# Shaping a minibinder for a Mesorhizobium ABC transporter

The target is annotated as a branched-chain amino acid ABC transporter from an unclassified Mesorhizobium, and the sequence may cover just one domain. Its binding site is mostly helical, with a hydrophobic middle bordered by charged side chains and glycine-containing loops.

Target sequence: MTNDTTPAVTEFGAGALDSADEARMTVSIGGKLTTWVWTFAGPGHPKSIEQGNRISREKLHDSRMKEQARVNGKKWVEPEESVDEARARNVRMIAERVLGWTPVRIDGEDLAFSTENVTKLLLDPRKIDIYLQALEFLGGERSFTKSSATG

The 69-residue starting binder: SEEILAILFRQIDPLLPAIFDYRRIILDMESSSDDEDDDDIRAELRAELRRLSRNFRAVIRAFRRAIRQ

Predicted structure:
Amino acid sequence: MTNDTTPAVTEFGAGALDSADEARMTVSIGGKLTTWVWTFAGPGHPKSIEQGNRISREKLHDSRMKEQARVNGKKWVEPEESVDEARARNVRMIAERVLGWTPVRIDGEDLAFSTENVTKLLLDPRKIDIYLQALEFLGGERSFTKSSATG
Amino acid sequence: SEEILAILFRQIDPLLPAIFDYRRIILDMESSSDDEDDDDIRAELRAELRRLSRNFRAVIRAFRRAIRQ
Repeated sequence: MTNDTTPAVTEFGAGALDSADEARMTVSIGGKLTTWVWTFAGPGHPKSIEQGNRISREKLHDSRMKEQARVNGKKWVEPEESVDEARARNVRMIAERVLGWTPVRIDGEDLAFSTENVTKLLLDPRKIDIYLQALEFLGGERSFTKSSATG
Repeated sequence: SEEILAILFRQIDPLLPAIFDYRRIILDMESSSDDEDDDDIRAELRAELRRLSRNFRAVIRAFRRAIRQ
């Protein structure tokens, strides 16, 4: 089936560009798409909003502590964060936006969706490719438009 | 190696939250305004988001190349 009379300008209904509440990532292994599909919360989803609000409160708290130290004539010392702590914070940010995944078996065992299992998976350096796929999807230019939300 | 992972986390750490922030701001503006001046601002914010997303993807692709050797 070919339809090649002219190169067509891609046309969207206006709604296809709207933000989606969810988007789906099909996991690729060895360069091949699998049936393992992760559902991520879009920008307007309650989980994304809750995460953003929590992070904003933390930034505001830090700013207030920094300003209080300045007003009191004390030196502000930026809290140190180890590499492991930064990694855990990053993985938490991703895992909080995962709503679920389709059935999957790894090494002959079912891996049920849970935030704990997502977190363990994303922290496992032997599975770095899965982490990179999730990162690339979450940061993707068009990942959370309605045209990309169809399964 | 752990060094490569530390470099990745350092480079990604400011980018992903910034992408999330831009998406939220754009979403909030779309729900609350139909001003023509706001259309220009939304367009600029979307352009910034596209640039940030492309930078983010480039970091990830460079990392994939590095770990493949």

All structures and binding outcomes here are computed by a model, not measured. Each mutant is made from, and compared with, the best design so far, called the incumbent. Target residues are introduced as such; all others belong to the binder.

## The two binder helices along the site

Q: After D13G+L27Y, does the binder attach better than before?

A: No, it is predicted to attach about as before, and the starting design remains the incumbent. Glycine gives up the salt bridge from D13 to target R89. Y27 keeps leucine's contact with target P43, reaches target G44 and hydrogen-bonds to target D21. The effects may cancel, or both may be small.

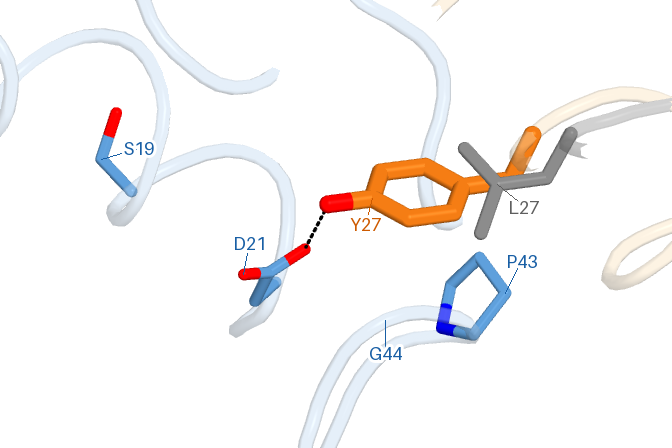
L27Y near target S19, D21, P43 and G44, with the old side chain gray, the new one orange and target residues blue. Only one of the repeated predictions is pictured each time, with dashes for its possible hydrogen bonds; the discussion ignores those that don't recur across predictions.

Q: Would L16S+I60L outcompete the incumbent?

A: No, it is expected to lose by a wide margin. No reliable bound arrangement emerges, so only the old contacts offer clues: L16 rests against target M93 and L138, and I60 against target L135 and E136. Placing a small polar serine in that greasy patch seems the likelier cause, though leucine's different branching could contribute.

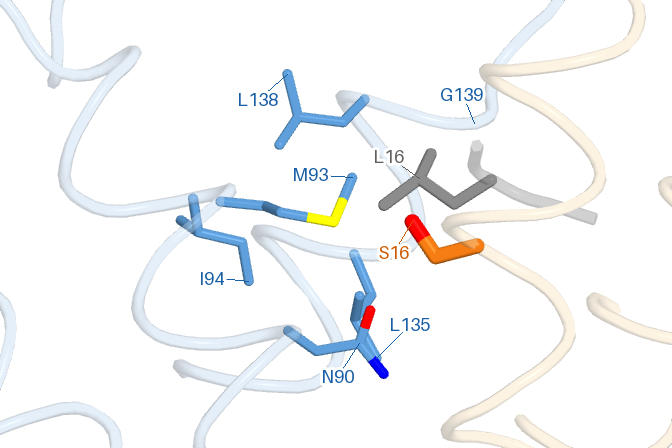
L16S near target N90, M93, I94, L135, L138 and G139.

Q: How does F20Y+R54K alter recognition of the target?

A: Predicted recognition worsens. Y20 hydrogen-bonds to the backbone of target A41 and touches the adjoining loop, but leaves target M93. K54 drops arginine's salt bridge to target E141, while I19, R24 and S53 also lose contacts. A new hydrogen bond need not improve the interface as a whole.

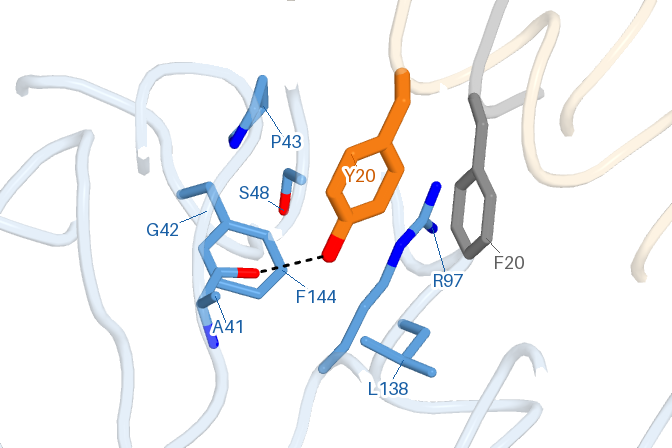
F20Y among target A41, G42, P43, S48, R97, L138 and F144.

Q: Were the binder to carry R24Q+R57K, how would it fare?

A: Worse than the incumbent, by prediction. R24 leans on target I49, which Q24 only grazes, and K57 does not maintain the salt bridge to target E136. Lysine preserves the charge, but perhaps lacks the reach of arginine.

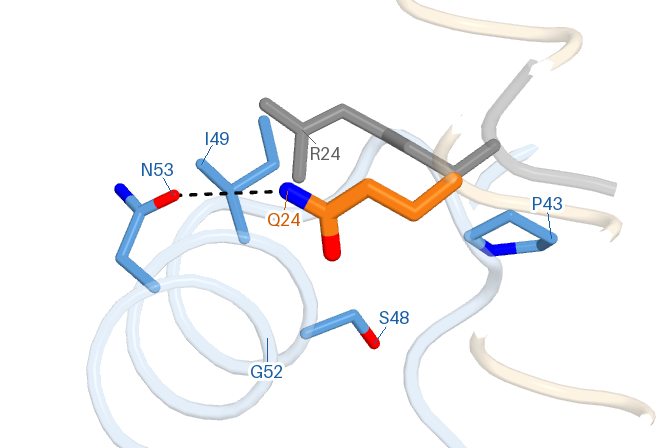
R24Q near target P43, S48, I49, G52 and N53.

Q: Is F20L+F56Y affinity-enhancing, affinity-reducing or affinity-neutral in the model?

A: It is computed to be affinity-reducing. L20 still meets target M93 and R97 but no longer target L138. Y56 retains the packing against target L135 and G139 and adds a hydrogen bond to the former's backbone. Poorer filling at position 20 is a plausible cause, although burying the new hydroxyl may also carry a cost.

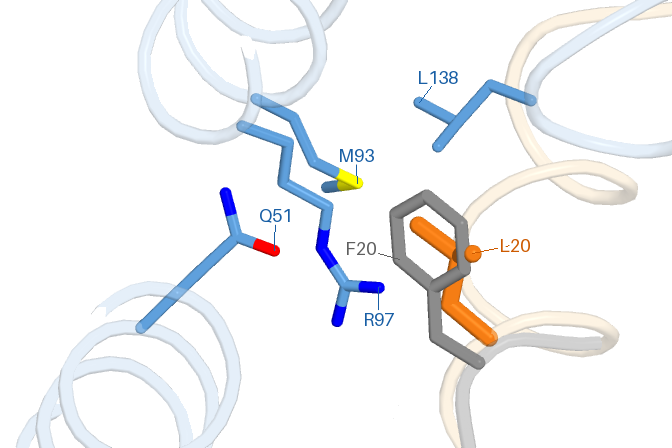
F20L near target Q51, M93, R97 and L138.

Q: Is L27Y+I60V likely to harm binding?

A: No, it is predicted to be neutral, and the incumbent stays. Y27 extends the contact with target P43 to target G44. V60 meets target L135 and E136 just as isoleucine does, suggesting that a smaller branched side chain suffices.

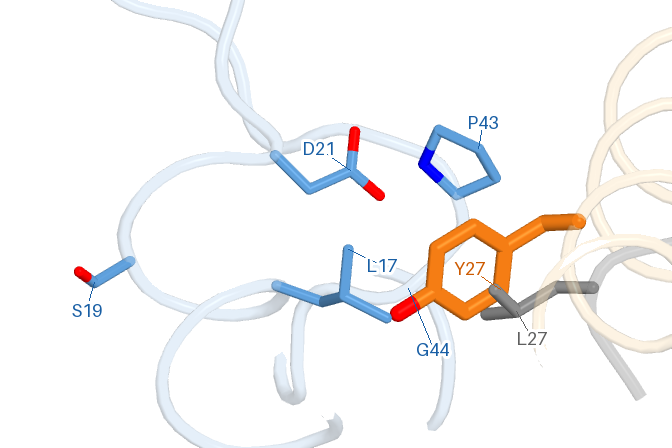
L27Y beside target L17, S19, D21, P43 and G44.

Q: Does L16F+R54T make the binder attach better?

A: No, modelled attachment is far poorer. F16 adds target N90, I94 and L135 to leucine's partners, yet A6, R23 and R24 lose packing elsewhere. T54 forfeits the salt bridge to target E141. The larger ring may wedge the helix out of its preferred position, but the pair does not isolate that effect.

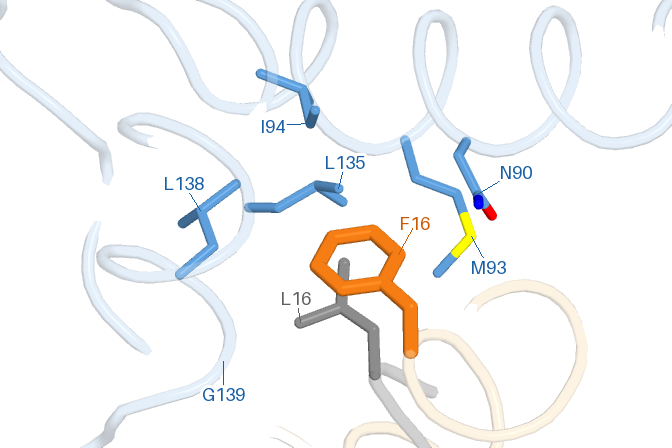
L16F among target N90, M93, I94, L135, L138 and G139.

## The helix ends and the polar rim

Q: Would F9E+S31H win a competition with the incumbent?

A: Yes, it is predicted to win, and it becomes the incumbent. F9 simply lies against target R87 and Y131. E9 keeps these partners, forming a salt bridge with target R87 and hydrogen bonds with target N90 and Y131. H31 has no lasting contact, so glutamate's match to this polar patch is the likelier, though unproven, explanation. The gain comes despite the loss of the R54 salt bridge.

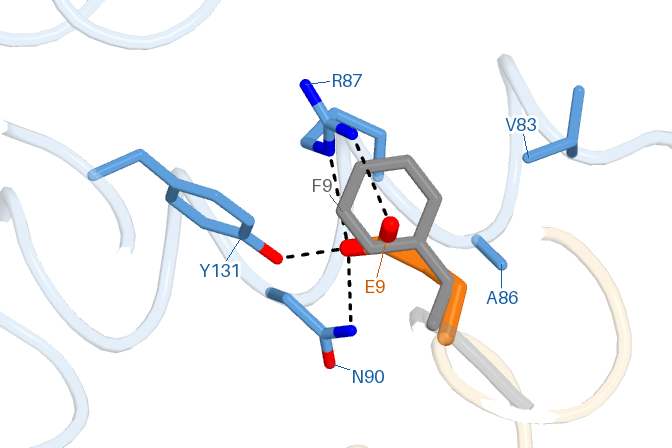
F9E near target V83, A86, R87, N90 and Y131.

Q: What does L5N+R64Y do to recognition?

A: Computed recognition worsens greatly, and the binder shifts. R64 forms salt bridges with target D129 and E136. Y64 hydrogen-bonds to target D129 and still touches target L132, but offers no charge to this acidic patch. Position 5 has no stable contact in either design, which points toward the loss of arginine.

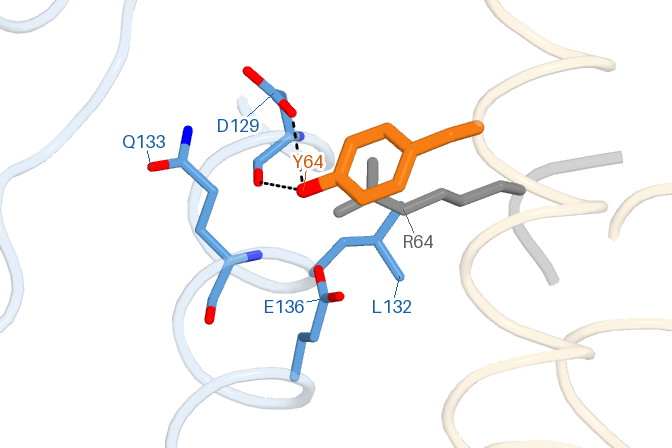
R64Y facing target D129, L132, Q133 and E136.

Q: How would a binder carrying E2D+E9K fare against the incumbent?

A: It is expected to fare worse. K9 touches only target V83, abandoning the glutamate's polar network, and its positive charge is presumably unwelcome near target R87. Neither acid at position 2 engages the target consistently.

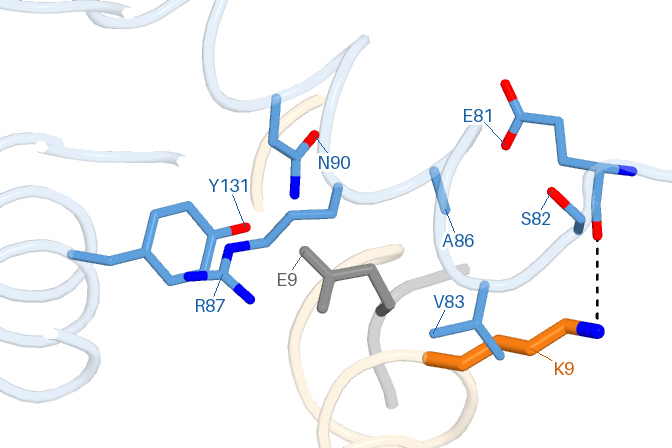
E9K near target V83, A86, R87, N90 and Y131.

Q: Does E2L+H31Y count as enhancing, reducing or neutral for predicted affinity?

A: It is modelled as affinity-neutral and is not carried forward. Neither position holds on to the target before or after, which probably explains why such different chemistry is tolerated.

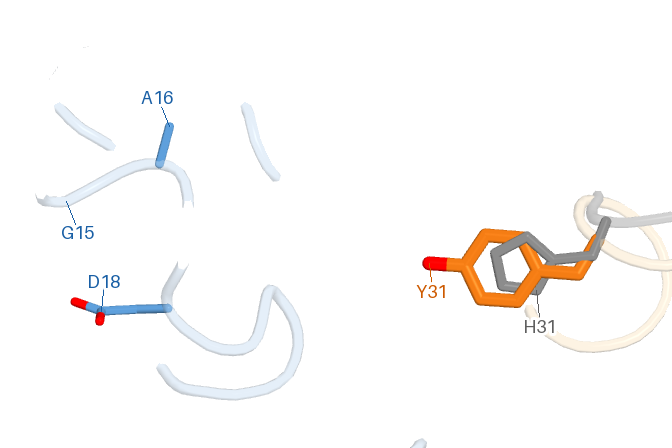
H31Y with target G15, A16 and D18.

Q: Is E2D+L27D likely to be harmful?

A: Yes, the predicted harm is large. D27 loses leucine's contact with target P43, and the binder moves, bringing L8 onto the target while E9 loses packing. Position 2 remains unengaged. A carboxylate may be poorly suited to the nonpolar proline surface beside position 27.

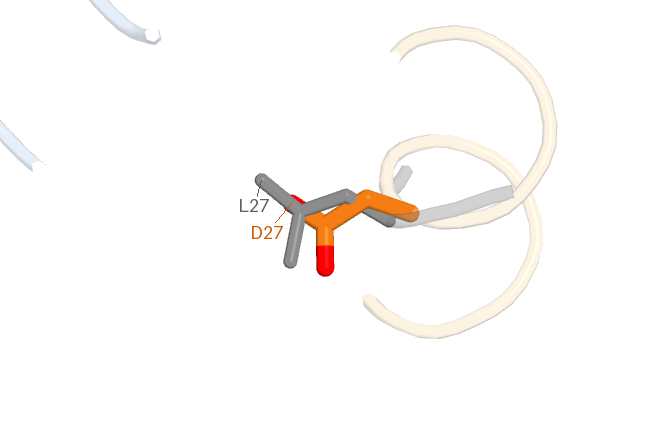
L27D, with the old binder laid onto the new pose and no target residue close enough to draw.

## The hydrophobic face and its neighbouring loops

Q: With I19N+I67V, does the binder attach more firmly?

A: No, it is predicted to attach far less well, and the model cannot place it with confidence. In the incumbent, I19 covers target G139 and I67 meets target I128. Polar asparagine could disturb the hydrophobic face or the binder's own fold, but there are no new contacts to settle this.

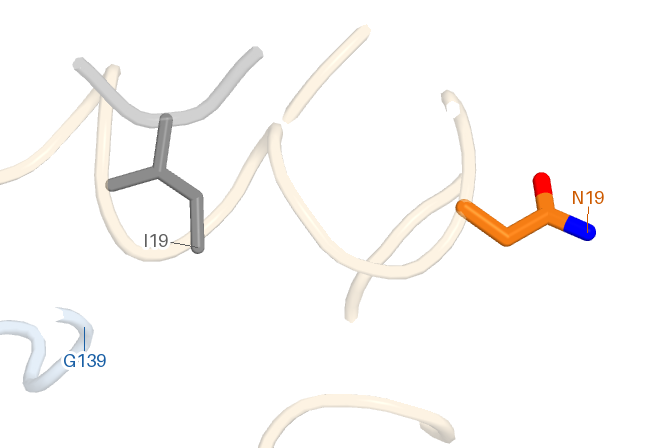
I19N beside target G139, with the mutant laid onto the earlier design's pose.

Q: Could A6L+R24K outcompete the incumbent?

A: Yes, it is expected to, and it becomes the incumbent. The direct partners are unchanged: target V83 for position 6 and target I49 for position 24. Elsewhere, E2 reaches target V83, F20 reaches target G42, and R10 trades a backbone hydrogen bond for a salt bridge with target E81, while I19 and L27 lose packing. Leucine may cover the valine better than alanine does, but neither substitution can be credited alone.

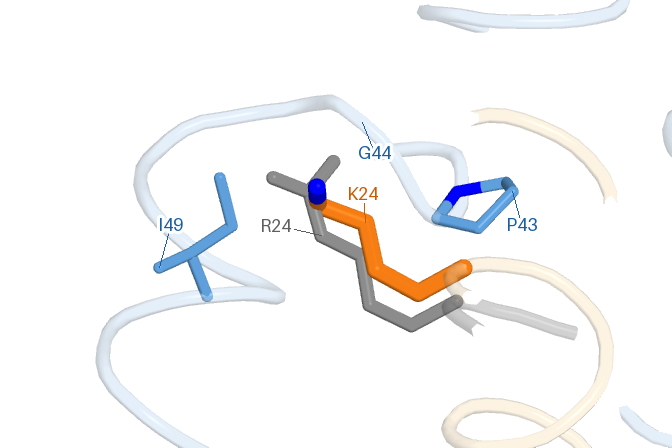
R24K near target P43, G44 and I49.

Q: How does recognition respond to L27Y+S53Q?

A: Predicted recognition is essentially unchanged, so the incumbent stands. Y27 settles against target D21, P43 and G44, where leucine only brushes the last. Q53 moves serine's backbone hydrogen bond from target G139 to target G140. F20 loses its loop contacts, possibly offsetting any gain.

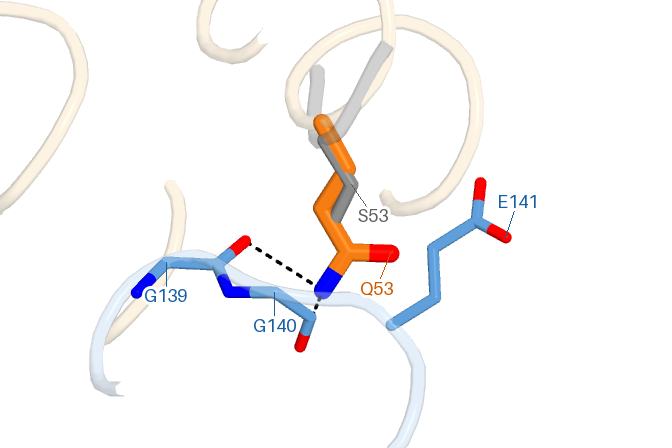
S53Q beside target G139, G140 and E141.

Q: If the binder carried R10Q+F20L, how would it compare?

A: It is computed to fare far worse, and it sits differently. Q10 loses the salt bridge to target E81. F20 spans target G42, P43, R97, L138 and F144, whereas L20 keeps only the arginine. F20L has now lost alongside different partners, which supports a role for the ring without isolating it.

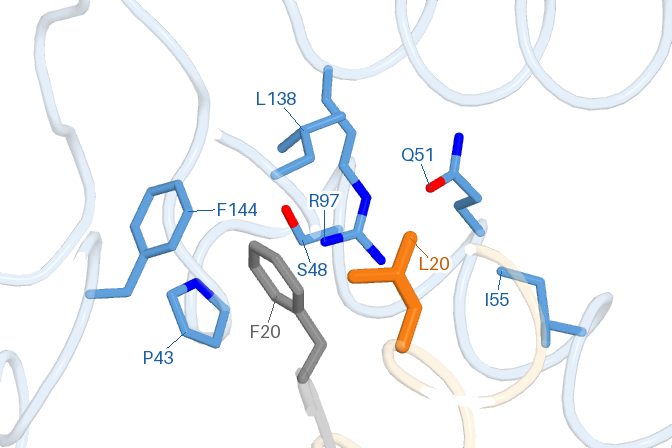
F20L among target P43, S48, Q51, I55, R97, L138 and F144.

Q: In which predicted affinity category does I12Y+F63L fall?

A: Strongly affinity-reducing, as modelled. Y12 retains isoleucine's contacts with target N90 and L135 and hydrogen-bonds to target Y131, but part of the E9 network disappears. L63 keeps target L132 while losing phenylalanine's hold on target I128 and Y131. Crowding at one position and underfilling at the other may both contribute.

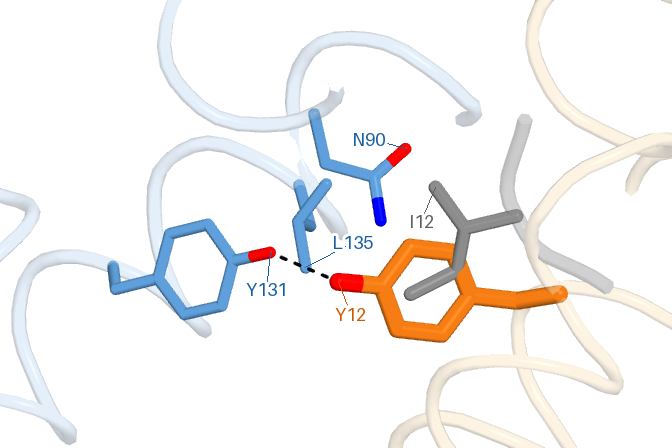
I12Y near target N90, Y131 and L135.

Q: Should D13G+S53Q be expected to harm binding?

A: No, the prediction is neutral, and the incumbent is kept. The salt bridge to target R89 goes again, while Q53 hydrogen-bonds to the backbone of target G140 as well as target G139. Both substitutions also occur in other neutral mutants, suggesting that neither matters much.

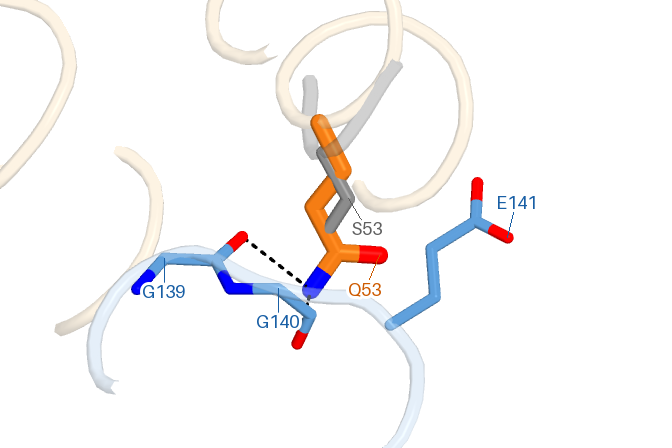
S53Q alongside target G139, G140 and E141.

Q: After I12Y+L16Y, does the binder attach any better?

A: No, predicted attachment is far worse, with no dependable placement on the target. The incumbent fits I12 against target N90 and L135, and L16 against target M93 and L138. The tyrosines are plausibly too bulky, in keeping with the earlier mutants bearing rings at these positions.

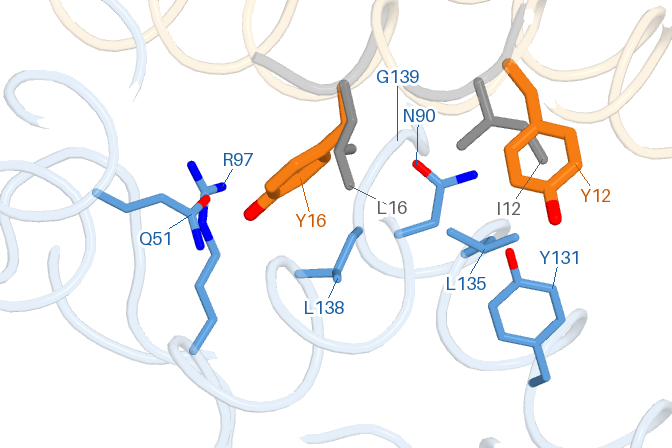
L16Y and I12Y near target N90, R97, Y131, L135 and L138, with the mutant laid onto the earlier design's pose.

## The whole interface

The best design carries A6L+F9E+R24K+S31H. It is predicted to bind far better than the start, and its interface is modelled with confidence.

Final sequence: SEEILLILERQIDPLLPAIFDYRKIILDMEHSSDDEDDDDIRAELRAELRRLSRNFRAVIRAFRRAIRQ

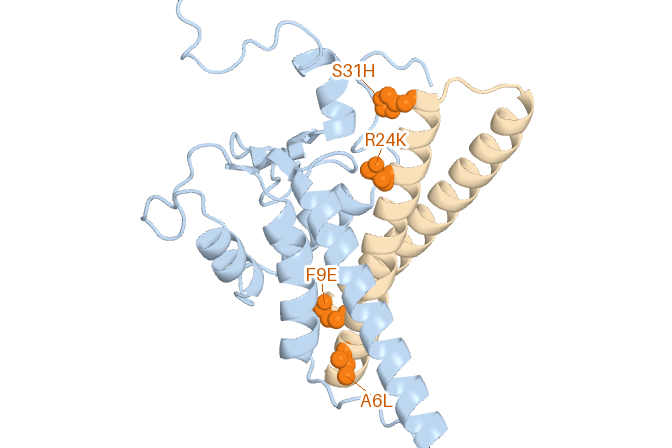
The final complex, with the target pale blue, the binder pale orange and side chains that differ from the start as orange spheres.

Because substitutions come in pairs, preferences at single positions are inferences. The predictions favor a closely fitted hydrophobic centre: aliphatic I12 and L16 against target M93, L135 and L138, and phenylalanine at position 20 between target R97, L138 and the loops. On the second helix, F56, I60, F63 and I67 continue this face, with valine tolerated at position 60.

Around that centre, they favor glutamate at position 9 for target R87, N90 and Y131, and arginine at position 64 for target D129 and E136. L6 and K24 are favored together. R10 pairs with target E81, and R23, never varied, hydrogen-bonds to the backbone of target L138 and G140. Positions 13, 31 and 53 appear more forgiving, and position 27 accepts leucine or tyrosine.

The predictions argue against rings at positions 12 and 16, small polar residues at 16 and 19, leucine or tyrosine at 20, lysine at 9, aspartate at 27 and tyrosine at 64. They favor keeping the central fit and matching the rim's charges over simply adding contacts.